Student: The target is the bacterial translation initiation factor Sui1, possibly just one domain of it: MALVYSTDGGRMCPQCRQPQPSCRCAETARQAVRGDGNVRVSRERAGRGGKTVTLVRGLALDETALAALGKRLRSACGAGGALKDGVLEIQGDHVERVLELLAREGHSARRSGG

The starting binder is an antibody Fv: VH: QVQLQESGAEVMKPGASVKISCKATGYTFTNNDMEWVKQRPGHGLEWIGEIDPKEGDTYYNEKFKGKATFTADTSSNTAYMQLSSLTSEDSAVYYCARKRRFIDYWGQGTTLTVSS VL: DIELTQSPATLSVTPGDSVSLSCRASQSVYRLLHWYQQKSHESPRLLIKYATTLESGIPSRFSGSGSGTDFTLSINSVETEDFGMYFCQQNLSDPYTFGGGTKLEIK

The predicted pose of the binder on its target:
């Protein structure tokens, strides 16, 4: 959904058919569950010669809950990272610790080779 | 309605192989893992393993490595389990089951009898 | 492997009784413990997910409690359709494992 005016309340959102000031589509998308619930944890290298990162995919959480979980995981691992397209990134090789932390949070997860 | 329809009962001789099918309807086949479970009296329920039909990845209980092989056909929405080198210990009811985050739907079971 | 020990093995009751079934794990499985019912000649049916969450369509007389290593399935006022086998199952780690089951039978 694209906003034409940030200040124009006369436009209708094409998705929900509400006036733009009343439109909640962006907020609803952030609250939508992103993953399918088949949680996978992998280690990967960030580019050629780059550092190892730990990736978490498949969490069936909305964007707010994903961001909060990501912050807890990165804090527990003492590492930086990001949330991008429903994937949590923790800098470093933390697969085993992340699996344990996810289980404590109630998420059954598998190590994946990808 | 989610339904998992397994192939019919099998009677096999020792040393043979058998392929059990599990046809999924009522959901998008590639969105969930498919589990395989063995049940026989005195041994309860045993997890054989799972396949991710989207990626083709398989995960086996170590006890069943070399015995069971999983495949999936996304064009027919059907998962398969092949059991090789059959013995009387393989006589059981075999279930396929769908897993989202937990197993939520089971097939009706396939009875396998291995007799000498 | 994570061992799940269910007790009692058999529980004989009269319809209307309230009962509790135990499942103990050999190590913590957190809340990754699920309960299944299997009636005679049927496949298992999910009752409780994540130790305490009732699956949609399951009567409210069923409830689950516990976390970590000790779990309980409770049935308030058993009905005749409740007789059968009950299994707990963990999916914390491979291999996933089931308890040996509790048979709920009519007294």

Where do they meet?

Tutor: With heavy chain (HC), light chain (LC) and target each numbered sequentially, the HC sits by target G37 and R40, and the LC by the helix residues A103 and R104 and the loop after them. Both chains reach target R110. All structures here, and all judgments of whether binding rises, falls or holds, are computed rather than measured. Each step is compared with the template, the best design so far.

Student: Would HC Y59G strengthen how the binder grips the target?

Tutor: No, it weakens the predicted grip greatly. Y59, in CDR-H2, lies against target R110, and an aromatic ring makes a good resting surface for arginine's flat, charged tip. Glycine offers no such surface, and the variant has no reliable pose.

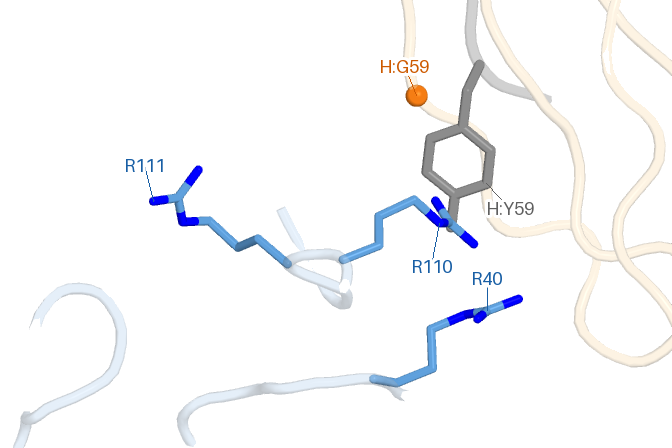
HC Y59G near target R40, R110 and R111, with the old side chain gray, the new one orange and target residues blue. Only one of the repeated predictions is pictured each time, with dashes for its possible hydrogen bonds; the text follows the consensus of the predictions, so the two can differ.

Student: Good or bad for binding: LC L92H?

Tutor: Bad, by the prediction. L92, in CDR-L3, only grazes target A103 and A109. With histidine the placement of the binder becomes uncertain. The stiff, polar ring may fit poorly here, though such faint contacts explain little.

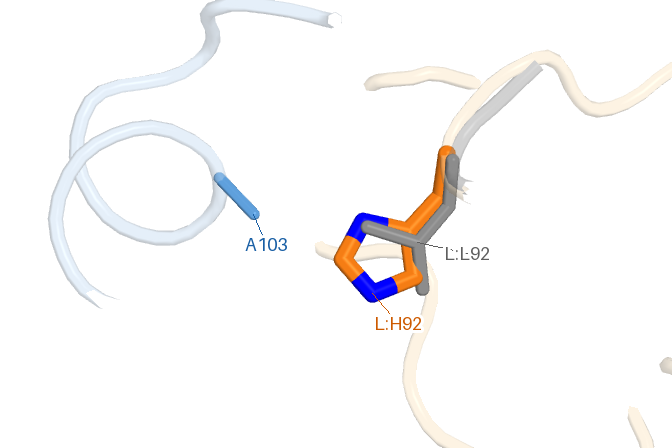
LC L92H, laid onto the template's pose, beside target A103.

Student: Gain, loss or no change from HC R101M?

Tutor: A predicted loss. R101, in CDR-H3, rests against target G37. Methionine keeps a long, flexible chain but cannot be docked convincingly, which suggests that arginine's charge or hydrogen-bonding ability matters too.

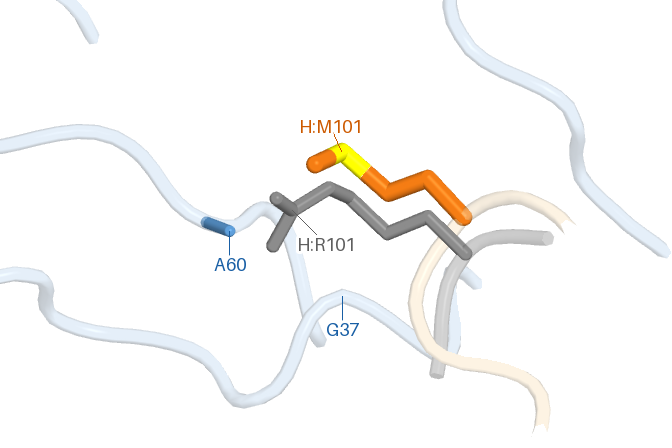
HC R101M with target G37 and A60.

Student: Rank LC Y96E against the template: which binds more strongly?

Tutor: The template, by a wide predicted margin. Y96, in CDR-L3, hydrogen-bonds to target R110. Glutamate might seem a natural partner for arginine, but no dependable pose emerges. R110 already pairs with HC E50 and LC D94, so another acid may crowd the pocket with negative charge.

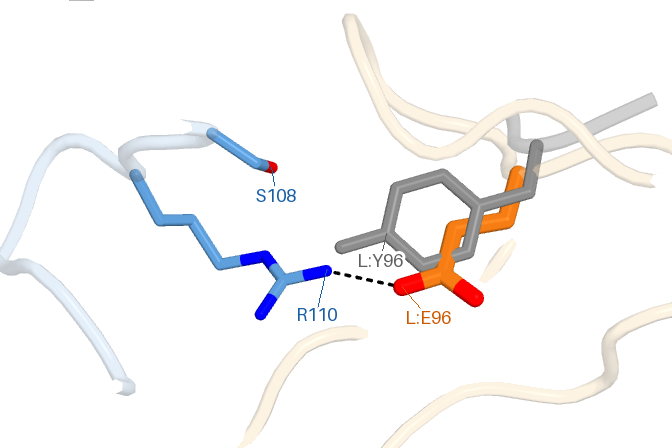
LC Y96E with target S108 and R110.

Student: Would HC R100L tighten the grip?

Tutor: No, the modelled grip weakens. R100, in CDR-H3, just brushes target G37 and N38, and leucine leaves the pose unsettled. This target loop is polar and includes the acidic D36, so it may prefer a positive side chain to a greasy one.

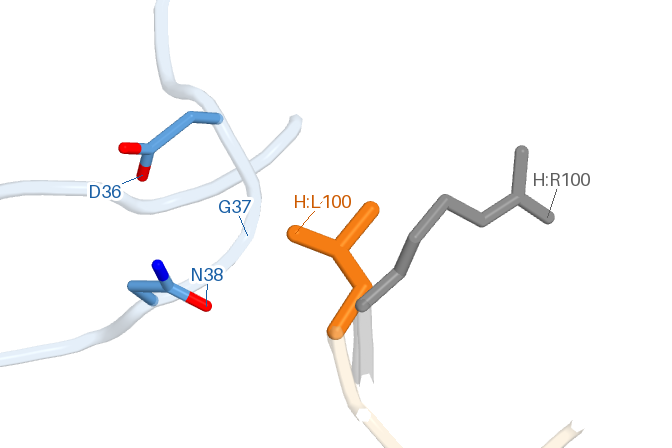
HC R100L with target D36, G37 and N38.

Student: And HC R100P, good or bad?

Tutor: Bad, according to the model, again without a trustworthy pose. Proline removes the same charge and light contacts, and it also constrains the backbone. Since leucine loses as well, the missing charge is the simpler inference.

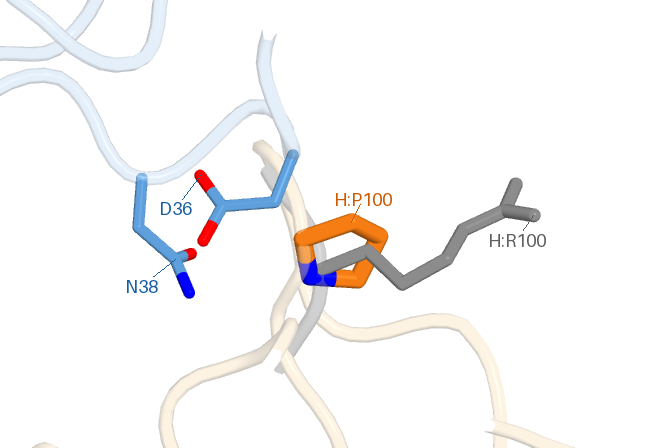
HC R100P with target D36 and N38.

Student: Gain, loss or no change from HC N32S?

Tutor: A predicted gain, so it enters the template. Both asparagine and serine at this CDR-H1 position skim target N38, but neighbouring HC D33 now settles against N38. The smaller side chain may let the two loops fit more closely.

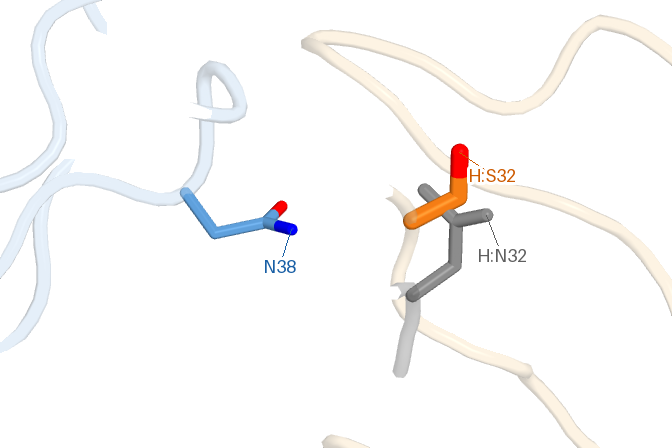
HC N32S beside target N38.

Student: Which binds more strongly, LC R31K or the new template?

Tutor: Neither; they look equivalent in the prediction, so the template stays. R31, in CDR-L1, grazes target E105 and G106, while lysine keeps the charge but makes no lasting contact. Those fringe contacts seem dispensable.

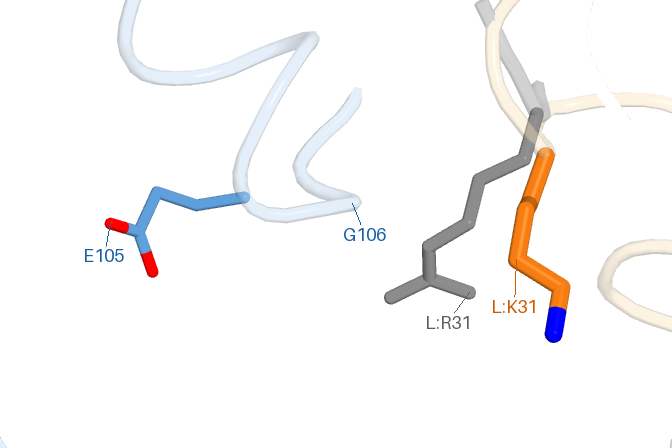
LC R31K with target E105 and G106.

Student: Would HC D57E strengthen the grip?

Tutor: No, predicted binding stays roughly where it is, and D57 remains. This CDR-H2 aspartate has no persistent contact with the target. The longer glutamate just reaches target R40, S112 and G113, but forms no salt bridge. Bringing opposite charges near each other does not guarantee a useful pair.

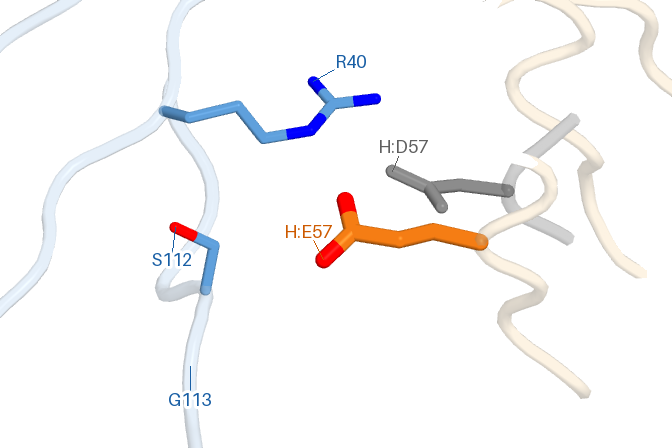
HC D57E with target R40, S112 and G113.

Student: Good or bad for binding: LC L32T?

Tutor: Very bad, the model says. L32, in CDR-L1, nestles against target A103, G106, H107 and S108, where the helix gives way to a loop. Threonine is shorter and more polar, so it probably cannot fill that space, and the pose is no longer well defined.

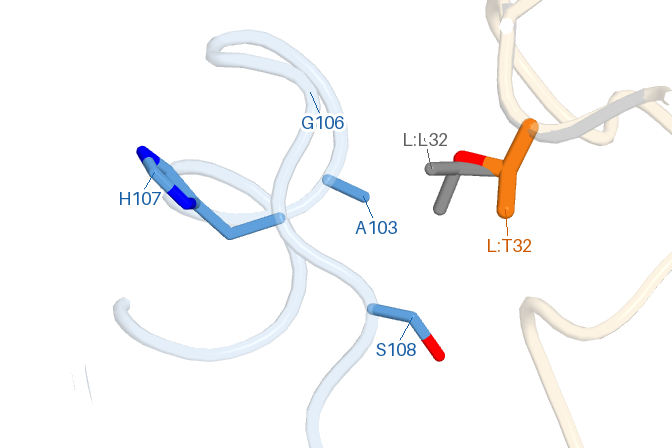
LC L32T, laid onto the template's pose, with target A103, G106, H107 and S108.

Student: Gain, loss or no change from LC Y50F?

Tutor: No computed change, so it is not kept. Either ring at this CDR-L2 position touches target G106 only lightly. HC R101 gains a hydrogen bond to the G106 backbone, without a net benefit. The tyrosine hydroxyl appears unimportant.

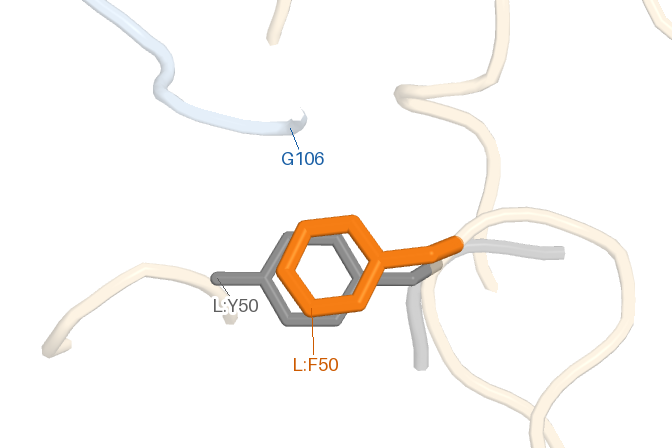
LC Y50F beside target G106.

Student: How does HC K99H rank against the template?

Tutor: They look equivalent in the model, and K99 stays. This CDR-H3 lysine sits near target R110, positive against positive. Histidine, usually neutral, avoids that and brushes target N38 and S108, while HC E50 gains close contact with R110. Perhaps the nearby acids already offset the repulsion, leaving little to relieve.

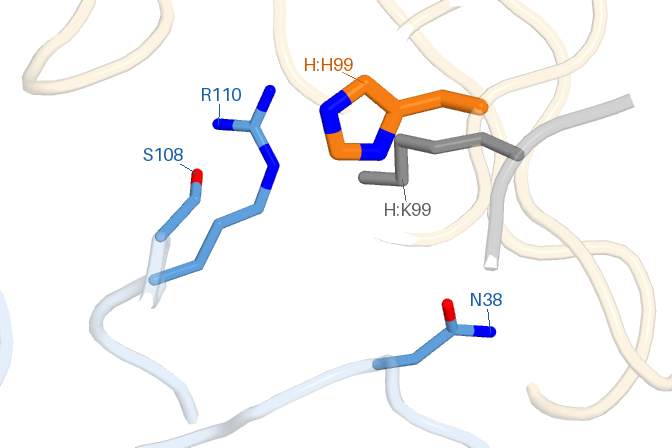
HC K99H with target N38, S108 and R110.

Student: Would LC L32F strengthen the grip?

Tutor: No, the predicted grip is far weaker, with no credible pose. Phenylalanine is hydrophobic like leucine, but probably too bulky for the space by target A103 and G106 to S108. With threonine also losing badly, this position seems to need leucine's size and shape.

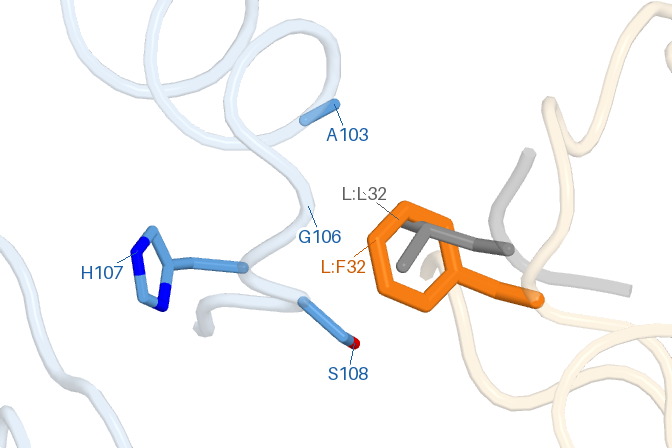
LC L32F with target A103, G106, H107 and S108.

Student: Good or bad for binding: LC L92K?

Tutor: Very good, by the prediction, and it joins the template. Where leucine only grazes the target, lysine lies along A103 and forms a salt bridge with target E100. LC Y30 gains a hydrogen bond to E100 too, and HC K99 makes a backbone hydrogen bond with target N38, though it now sits near the positive target R40. Lysine's reach and full charge probably supply what histidine lacks.

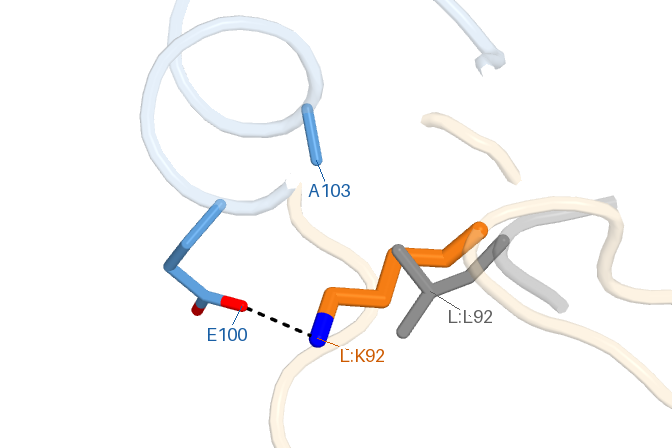
LC L92K with target E100 and A103.

Student: Gain, loss or no change from LC Y30A?

Tutor: A large predicted loss. Y30, in CDR-L1, covers target E100, A103 and R104 and hydrogen-bonds to E100. Alanine retains only faint contact with A103 and R104. The helix face seems to need that broad side chain, although this substitution cannot separate the ring's contribution from the hydroxyl's.

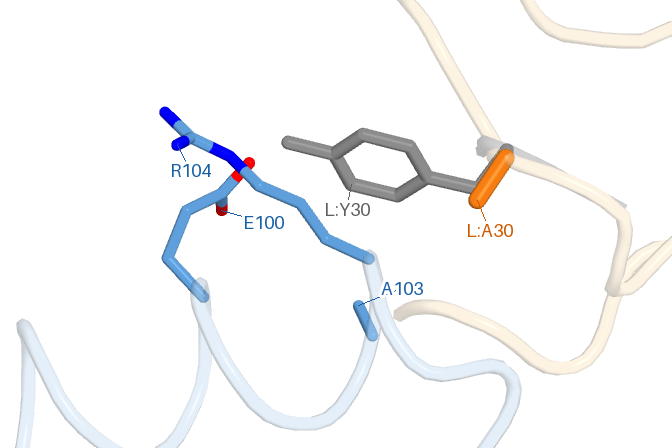
LC Y30A with target E100, A103 and R104.

Student: Rank LC Y50S against the template: which binds more strongly?

Tutor: The variant appears stronger in the model and becomes the template. Serine gives up tyrosine's light touch on target G106 and makes no stable contact itself. Elsewhere, HC K99 presses against target N38 and HC R100 against target D36, although HC D33 also comes near that like-charged D36. Since phenylalanine makes no difference, removing the ring may be what lets CDR-H3 settle in.

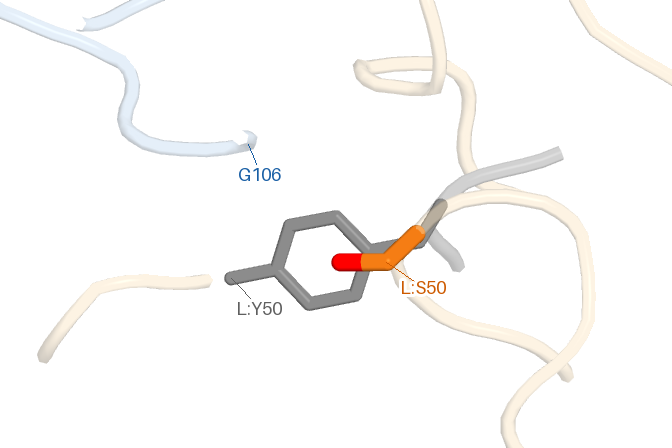
LC Y50S near target G106.

Student: Would LC Y96T strengthen the grip?

Tutor: No, computed binding stays about level, so Y96 remains. Threonine loses the hydrogen bond to target R110, while the framework residue HC W47 moves into contact with that arginine, perhaps compensating. The bond therefore looks dispensable here. That points to charge as the trouble with glutamate, though the two substitutions are made on different templates.

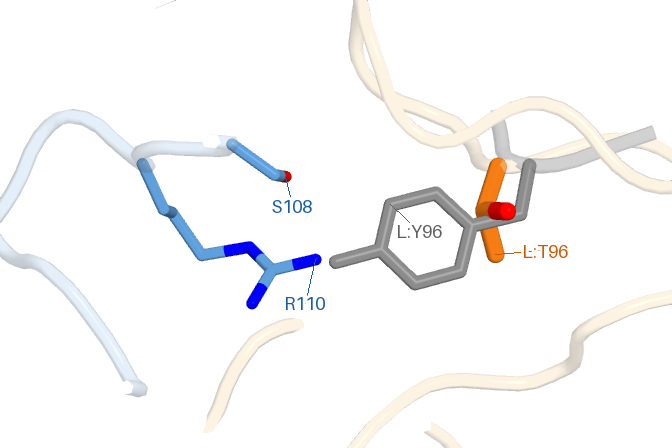
LC Y96T with target S108 and R110.

Student: Good or bad for binding: HC R100K?

Tutor: Neither good nor bad, as predicted, and R100 stays. Arginine now leans on target D36, whereas lysine only skims D36 and N38, and HC R101 loses its backbone-to-backbone hydrogen bond with D36. Tolerating lysine fits the idea that positive charge matters here, though leucine and proline are judged on an earlier template.

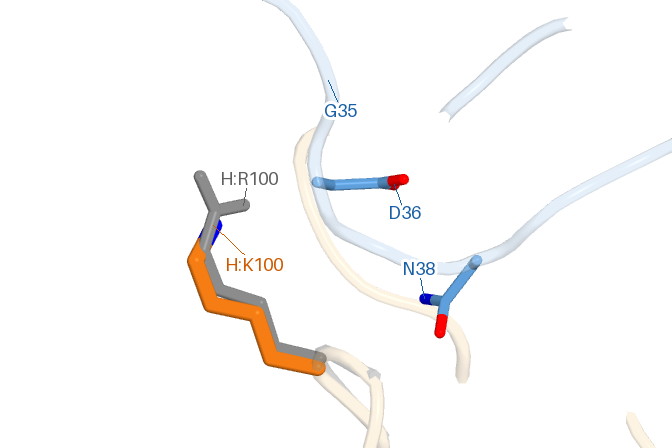
HC R100K with target G35, D36 and N38.

Student: Which design comes out best overall?

Tutor: The one carrying HC N32S and LC Y50S/L92K: VH: QVQLQESGAEVMKPGASVKISCKATGYTFTNSDMEWVKQRPGHGLEWIGEIDPKEGDTYYNEKFKGKATFTADTSSNTAYMQLSSLTSEDSAVYYCARKRRFIDYWGQGTTLTVSS VL: DIELTQSPATLSVTPGDSVSLSCRASQSVYRLLHWYQQKSHESPRLLIKSATTLESGIPSRFSGSGSGTDFTLSINSVETEDFGMYFCQQNKSDPYTFGGGTKLEIK

It is predicted to bind far better than the starting design, and its interface is modelled with confidence.

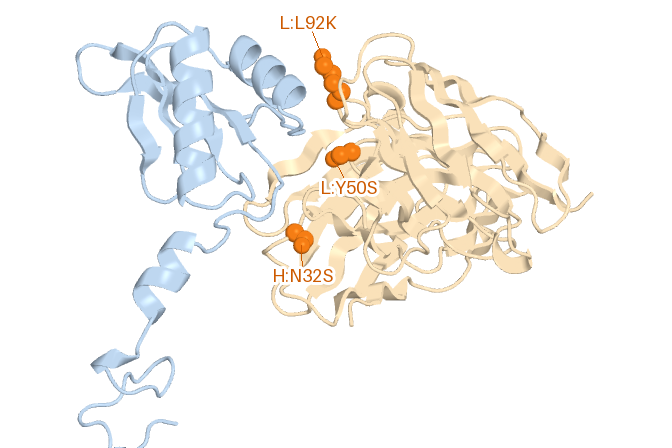
The whole final complex, with the target pale blue, the binder pale orange and side chains that differ from the start as orange spheres.

Student: So what does this target want from a binder?

Tutor: Along the target helix, the predictions favor a long, positive side chain at LC 92 to pair with E100, a tyrosine at LC 30 to cover E100, A103 and R104, and a leucine at LC 32 where the helix ends. Beside these, LC N91 hydrogen-bonds to target S108.

Around target R40 and R110, they favor keeping the aromatic HC Y59, which lies against both. HC D33, HC E50 and LC D94 supply the salt bridges, though no step tests them directly.

At the target loop from D36 to N38, they favor arginine or lysine at HC 100 and arginine at HC 101. Small serines at HC 32 and LC 50 seem to help neighbouring residues make the contacts.

The predictions disfavor stripping the ring from HC 59 or LC 30, shrinking or enlarging LC 32, histidine at LC 92, uncharged replacements at HC 100 or 101, and an extra acid at LC 96.